The target is a DUF1828 domain-containing protein from Streptococcus, with the sequence: MNEDIAYQILNRHENQYYSEDGQFVIEYKYFPIGRKGQDFLRAFDLIFSQHGKLVHYNDVQYKVINGRYGYHNGGIFDNFLSDHYAKAYLKELPHINVLADEVTVSAAQVTIYSNSIAQIKAERFIYSDELNSLENTQLLNVLNRILEELEGEENPSDENLKFLRTVARSTSELAGFAANIITILSPFL

The starting design is a 65-residue minibinder, with the sequence: SFDPAEFREEVRRKLGGAQREYIDRHGVPAWRQMVGADAPKLDLARIDIFLDVTAELLAEWKREQ

This is the structural model for those sequences.
């Protein structure tokens, strides 16, 4: 079987998710009997049974860990003729590790300031839709002032920390965000 | 040293298609969580570029809707 044909057969999946161990899992549902079932089994074996094989999915590179077969027992009529499941377990190659010379960057100086700045910038990105609402202008301004203090290698001011604690204790939709920022700032508290 | 323009182009090239497909399947909040988990692995010079490009790609996706 040609790999291009195998990938075409494997293009449709039942589910995909990350496991608790951080592995990317592609779950397939297939009927094992007949030409389509046999073509699926050959395709799955060709692509996902070879440990260490590089696979492209959604413009991301993964390394194959293994492939596993199983079947689902439904009811009385879902014996050996029911749909079966096959799972491909993949290790995601980190996007950032592929995109940048992160070995050199990761060995670069990491301080409590640089670490907290990076995490606050990431958290700001996660909540950017909410933070850009007019009602949250003051919170965004406080966040940016804290970033300036940390970039200057200064502790966050008591005034700015007090504002965060006030928001974290409020009924604001950003109470959880404020609590997250306080947690990130714990080295300075 | 790194070249900011080269890094910006690399991020756009590698994430453009993946972002669109991920957002279409899982939504914007899930995409932001994935980006936010990876961004702190970068140094401060690269993290600003990475987040700016990711925001640009998201704005492009929104205009296509």
């Amino acid at each position: 079987m040609n790999e291009d044909i195998a990938y075409q057969i494997l293009n449709r999946h039942e589910n995909q998710y990350y496991s608790e161990d951080g592995q990317f899992v592609i779950e397939y549902k297939y009927f094992p009997i007949g030409r389509k079932g046999q073509d699926f089994l050959r395709a799955f074996d060709l692509i996902f049974s070879q440990h260490g094989k590089l696979v492209h999915y959604n413009d991301v590179q993964y390394k194959v860990i293994n492939g596993r077969y199983g079947y689902h027992n439904g009811g009385i009529f879902d014996n050996f003729l029911s749909d079966h499941y096959a799972k491909a377990y993949l290790k995601e190659l980190p996007h950032i590790n592929v995109l940048a010379d992160e070995v050199t960057v990761s060995a670069a100086q990491v301080t409590i300031y640089s670490n907290s700045i990076a995490q606050i910038k990431a958290e700001r990105f996660i909540y950017s839709d909410e933070l850009n609402s007019l009602e949250n202008t003051q919170l965004l301004n406080v966040l940016n002032r804290i970033l300036e203090e940390l970039e200057g290698e200064e502790n966050p001011s008591d005034e700015n920390l007090k504002f965060l604690r006030t928001v974290a204790r409020s009924t604001s939709e950003l109470a959880g965000f404020a609590a997250n920022i306080i947690t990130i700032l714990s080295p300075f508290l | 040293s790194f070249d900011p323009a080269e890094f910006r182009e690399e991020v756009r090239r590698k994430l453009g298609g993946a972002q669109r497909e991920y957002i279409d399947r899982h939504g914007v909040p899930a995409w932001r969580q994935m980006v936010g988990a990876d961004a702190p692995k970068l140094d401060l010079a690269r993290i600003d570029i990475f987040l700016d490009v990711t925001a640009e790609l998201l704005a492009e996706w929104k205009r296509e809707q």

The site on the target has two main parts. A loop from Leu93 to Leu99 offers mostly hydrophobic side chains, while a helical stretch from Ser114 to Asp129 sets Phe125 and Ile126 among the charged Lys121, Glu123 and Asp129. The binder has three helices and, at the outset, no reliable placement on the target. All structures and effects here are computed rather than measured, each effect by comparing how a structure prediction rates two interfaces. Every variant is made from, and judged against, the best design so far, called the incumbent.

## Variant 1: D38W/P40R

The double swap D38W/P40R comes out ahead in the prediction and becomes the incumbent. The binder now takes a defined position, with Arg40 of helix 2 lying against the target's Gln119 and Ala122, while Trp38 finds no consistent partner. The reach of arginine may help, but the two swaps arrive together and neither can be credited alone.

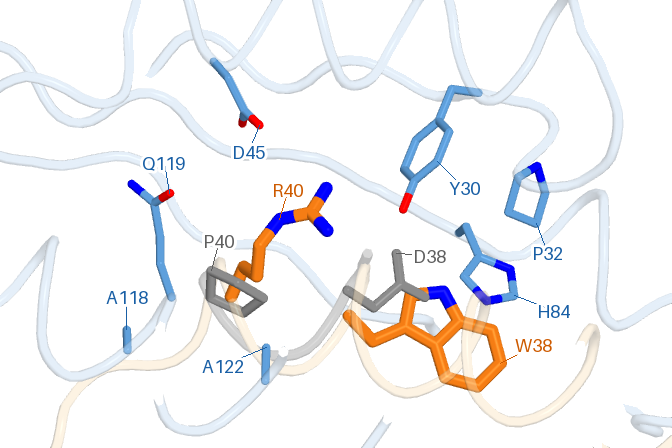
D38W/P40R near target Gln119 and Ala122, with the old binder laid onto the new pose, old side chains in gray, new ones in orange and target residues in blue. Only one of the repeated predictions is pictured each time, with dashes for its possible hydrogen bonds; the description keeps to bonds found in a majority of the models.

## Variant 2: A55I

With A55I, predicted binding is reduced. Ala55 in helix 3 only grazes the target's Phe125, and with isoleucine there the binder can no longer be placed with confidence. A branched side chain may be too bulky so near the aromatic ring.

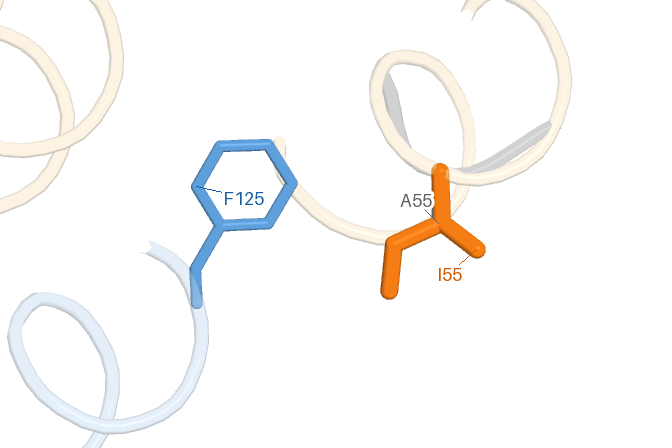
A55I beside target Phe125, overlaid on the earlier pose.

## Variant 3: K41R

K41R comes out behind the incumbent in the prediction. Lys41 in helix 2 has no persistent contact with the target, and arginine keeps its charge, yet the variant lacks a dependable pose. The contacts do not explain the loss.

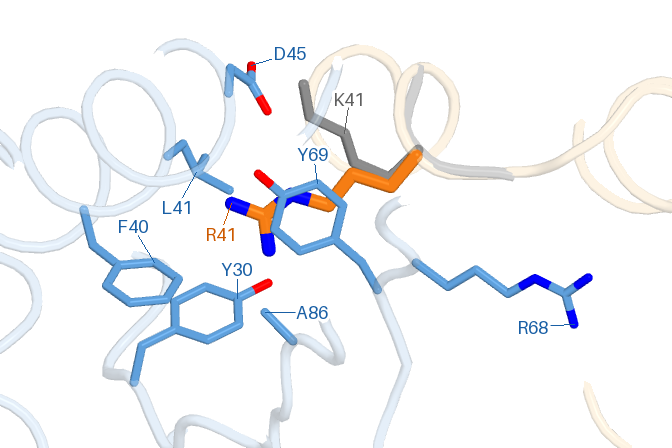
K41R overlaid on the earlier pose, with target residues including Tyr30, Asp45 and Arg68.

## Variant 4: D43Q

D43Q is expected to reduce affinity. Asp43 sits in the binder's loop between helices 2 and 3 without engaging the target, and glutamine leaves the placement uncertain. Aspartate often stabilizes turns, so the cost may lie in the binder's own shape.

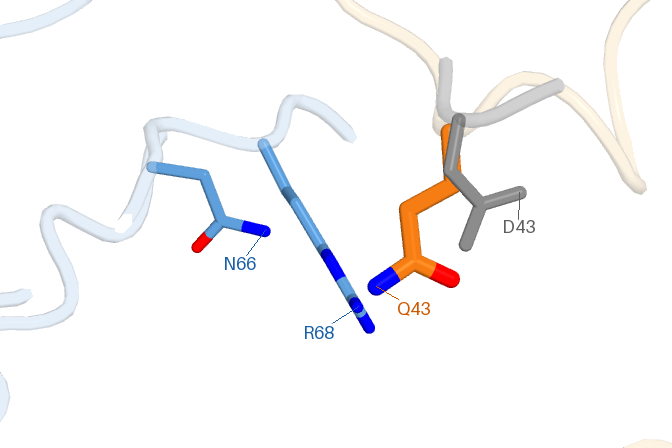
D43Q near target Asn66 and Arg68, overlaid on the earlier pose.

## Variant 5: A18Q

Predicted binding is greatly improved by A18Q, which is carried forward. Ala18 in helix 1 has no regular partner, whereas the longer glutamine just reaches the target's His95. The binder shifts, bringing its Pro29, Trp31 and Arg32 against the target's Asp129, Phe125 and Ser128, respectively.

In exchange, binder Arg32 gives up a hydrogen bond to Ser128, Arg40 leaves Ala122, and Lys62 loses a salt bridge to Asp129. The glutamine's light touch seems too little for so large a gain, which may owe more to the new seating and its aromatic packing.

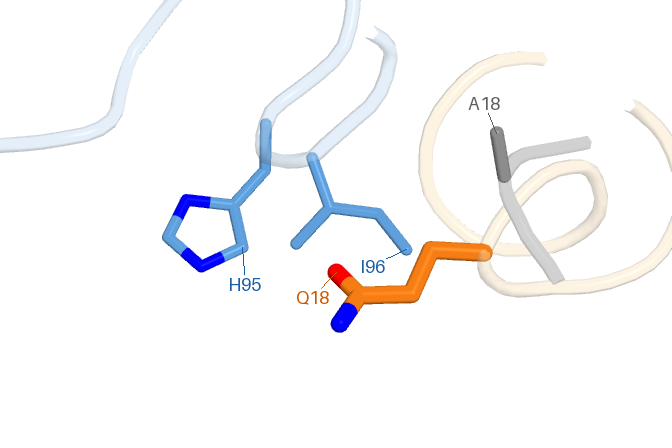
A18Q beside target His95 and Ile96, with the old binder laid onto the new pose.

## Variant 6: M34A

M34A falls far behind in the prediction. Met34 in helix 2 rests on the target's Pro94, whereas alanine only brushes Ile96. The binder moves, making contacts between helix 1 and the target loop but surrendering those of its Pro29, Trp31 and Arg32 with the target helix. The long methionine may act as a hydrophobic spacer that sets the binder's position.

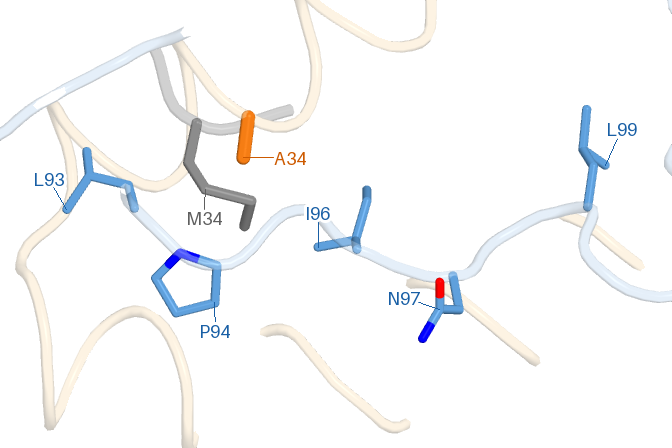
M34A with target Leu93, Pro94, Ile96, Asn97 and Leu99.

## Variant 7: K41R

Made again, now alongside Gln18, K41R sharply reduces predicted binding. The binder's Lys41 still has no lasting contact, and arginine again leaves the pose unresolved. The cause remains unclear, but conserving the charge is insufficient in either background.

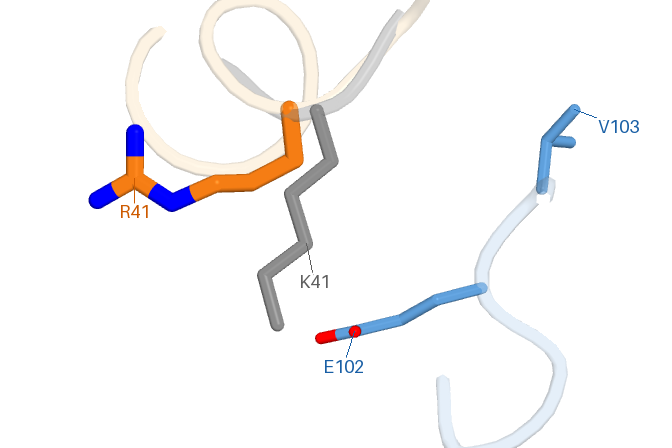
K41R near target Glu102 and Val103, overlaid on the earlier pose.

## Variant 8: T54A

T54A is expected to enhance affinity and joins the incumbent. Both threonine and alanine at this helix 3 position sit against the target's Phe125, but alanine is smaller and has no hydroxyl to bury, which may allow a closer fit.

The binder resettles so that its Phe7 meets the target's Leu99, and its Lys14 and Leu15 meet Val98. Packing is lost between binder Pro29, Arg32 and Ala39 and target Asp129, Ser128 and Ala122, respectively. Covering the hydrophobic loop appears to be worth that trade.

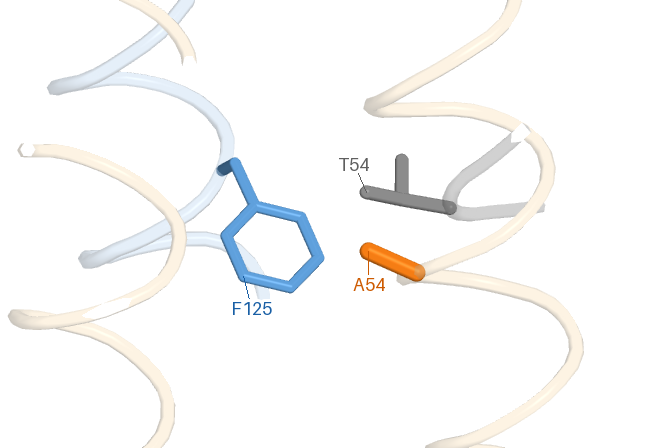
T54A beside target Phe125.

## Variant 9: F7V

A large drop in predicted binding follows F7V. Phe7 in helix 1 leans on the target's Leu99, whereas valine holds no stable contact and the binder adopts a different pose. Hydrophobic character alone seems inadequate here without the reach of the ring.

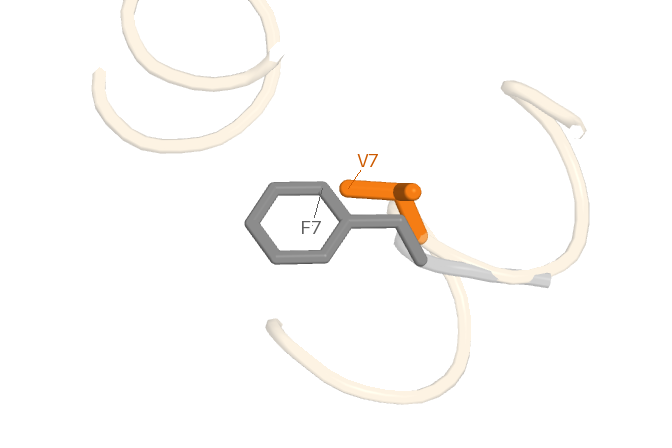
F7V, with the old binder laid onto the new pose and no target residue near enough to draw.

## Variant 10: L44V

The L44V variant comes out behind in the prediction. From the binder's loop, Leu44 nestles against the target's Ser114 and Ile117. Valine, a carbon shorter, apparently cannot span that gap. Farther away, binder Gln33 also loses its contact with target Leu54.

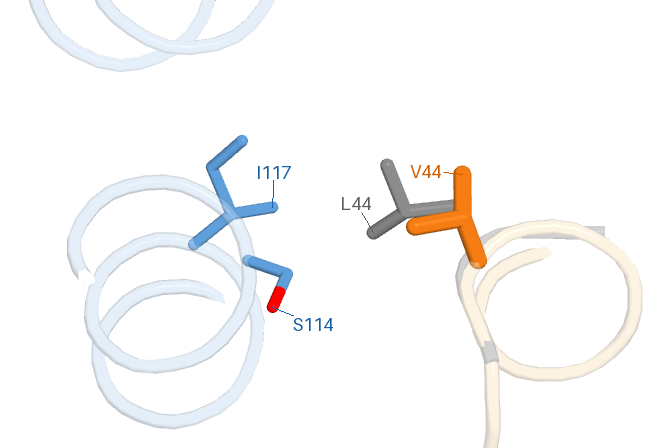
L44V with target Ser114 and Ile117.

## Variant 11: W38D/L51G

W38D/L51G is expected to reduce affinity severely. In the incumbent, Trp38 now donates a hydrogen bond to the backbone of target Ile96 and lies along Asn97, Val98 and Leu99, while Leu51 of helix 3 covers target Lys121 and Phe125. The variant has no trustworthy pose. It strips nonpolar bulk from both parts of the interface, and glycine may also loosen the helix, but the share due to each swap is unknown.

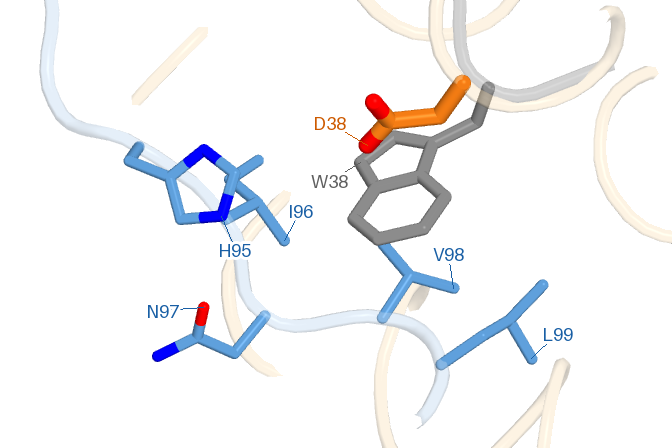
W38D beside target His95 to Leu99, overlaid on the earlier pose.

## Variant 12: Q33T

Q33T lowers predicted binding. Gln33 in helix 2 stretches across the target's Leu54 and Ile126, while threonine touches Gln61 instead. The neighbouring binder residue Arg32 gains packing against target Asp129 but loses its hydrogen bonds to Ser128 and the Phe125 backbone. A short, branched side chain thus seems to disturb more than its own contacts.

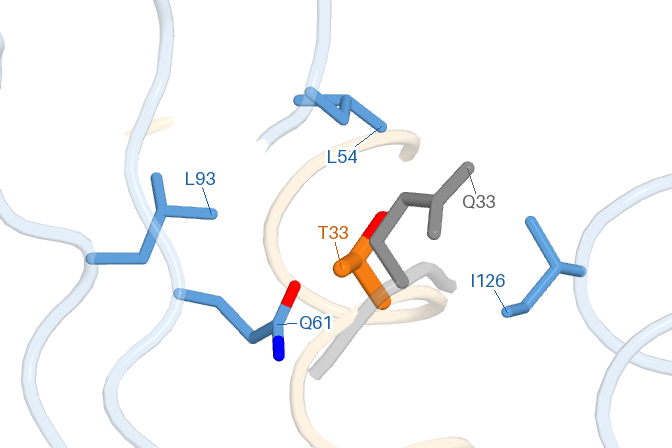
Q33T with target Leu54, Gln61, Leu93 and Ile126.

## Variant 13: K62E

The charge reversal K62E comes out far behind in the prediction. In the incumbent, Lys62 of helix 3 once more forms a salt bridge with the target's Asp129. Glutamate keeps no contact there, and repulsion between the carboxylates probably adds to the cost of the lost pairing.

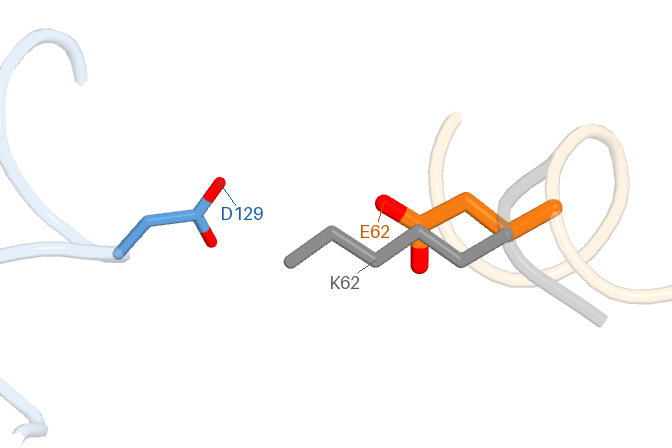
K62E near target Asp129.

## Variant 14: H26N/D48P

Predicted binding is much reduced with H26N/D48P. His26 of helix 1 rests on the target's Leu93 and Pro94, and Asp48 of helix 3 forms a salt bridge with target Lys121, whereas the variant cannot be placed reliably. Proline removes the charge and may distort the helix, although its effect is not separated from that of the asparagine.

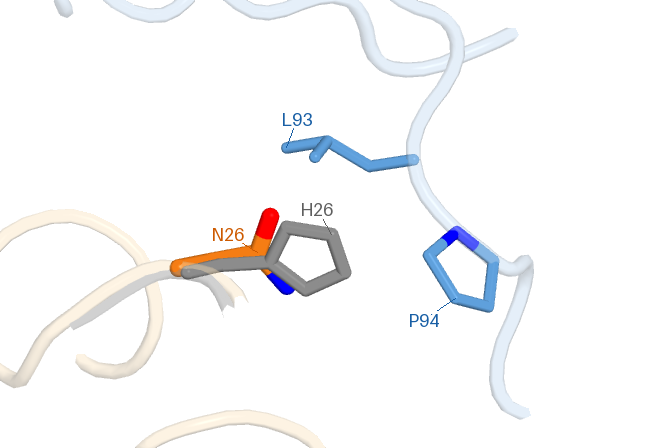
H26N beside target Leu93 and Pro94, overlaid on the earlier pose.

## Variant 15: H26N/K62R

H26N/K62R trails the incumbent in the prediction. The binder's Arg62 preserves the salt bridge to target Asp129, but Asn26 does not retain the histidine's hold on Leu93 and Pro94. Binder Arg32 also loses its hydrogen bond to the backbone of target Phe125. The contacts point to position 26 as the likelier cause, without clearing K62R.

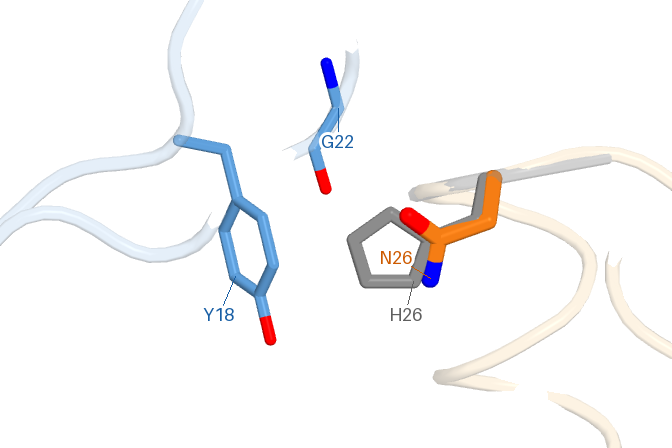
H26N near target Tyr18 and Gly22, with the old binder laid onto the new pose.

## Variant 16: H26R

On its own, H26R is expected to reduce affinity greatly. Arginine fails to replace histidine against the target's Leu93 and Pro94. As the pose shifts, the binder's Phe7, Leu15 and Gln18 come away from target Leu99, Val98 and Ile96, respectively. Since neither asparagine nor arginine keeps the contact, a compact, flat ring seems to suit this end of the target loop.

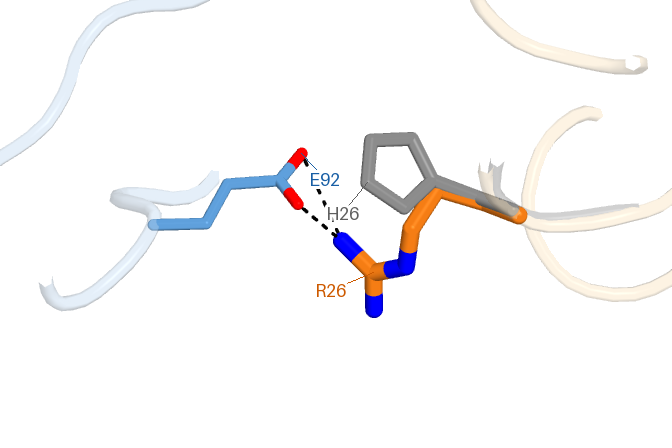
H26R near target Glu92, with the old binder laid onto the new pose.

## Variant 17: G36L

G36L puts the design far behind in the prediction. Gly36 in helix 2 lies just within reach of the target's Ala122 and Ile126, and leucine leaves the binder without a settled position. Such light contact need not mean there is a cavity to fill, as the helices probably pass too close to admit a large side chain.

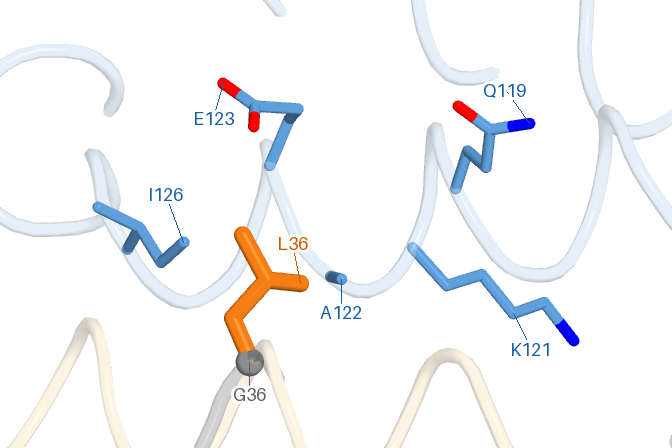
G36L overlaid on the earlier pose, with target residues including Ala122, Glu123 and Ile126.

## Variant 18: Q33R/W38D

With Q33R/W38D, predicted binding is strongly reduced. Binder Arg33 leaves the target's Leu54 but stays on Ile126 and forms hydrogen bonds to His56 and Tyr127. Binder Asp38 forms a hydrogen bond to target His95 in place of the tryptophan's broad contact with Ile96 through Leu99.

Elsewhere, the binder's His26, Arg40 and Lys41 lose their packing against target Pro94, Gln119 and Thr104, respectively. The new polar bonds apparently do not repay the lost packing, though neither swap is isolated.

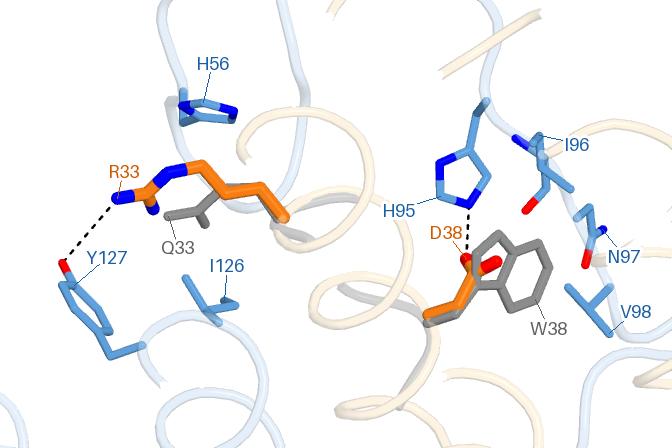
Q33R/W38D with target His56, His95 to Val98, Ile126 and Tyr127.

## The best design and what the target favors

The best of the series is variant 8, which carries A18Q/D38W/P40R/T54A and comes out far ahead of the start in the prediction, with a confidently modelled interface. Its sequence is: SFDPAEFREEVRRKLGGQQREYIDRHGVPAWRQMVGAWARKLDLARIDIFLDVAAELLAEWKREQ

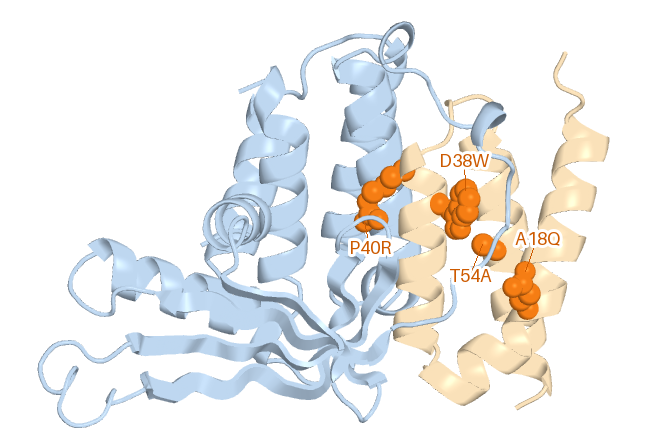
The whole final complex, with the target in pale blue, the binder in pale orange and the side chains of A18Q/D38W/P40R/T54A as orange spheres.

Against the target loop from Leu93 to Leu99, the predictions favor side chains large enough to cover its hydrophobic surface. Single swaps support the binder's Phe7, His26 and Met34, as well as glutamine over alanine at position 18. Trp38 adds broad packing and a hydrogen bond to the target backbone, although it is only ever varied together with another residue.

Along the target helix, the predictions favor a close fit. The binder's Trp31, Val35 and Leu51 surround target Phe125, small residues are preferred at binder positions 36, 54 and 55, and Leu44 provides the length to reach Ser114 and Ile117. Binder Gln33 spans target Leu54 and Ile126. Complementary charges border this core, with binder Arg32 and Lys62 facing Asp129, Arg40 facing Glu123, and Asp48 facing Lys121.

The predictions disfavor shortening the hydrophobic anchors, adding bulk where the helices approach, and placing a negative charge opposite target Asp129. They also advise caution with mild-looking swaps such as K41R and D43Q, which reduce predicted binding even when the residue replaced has no lasting contact with the target.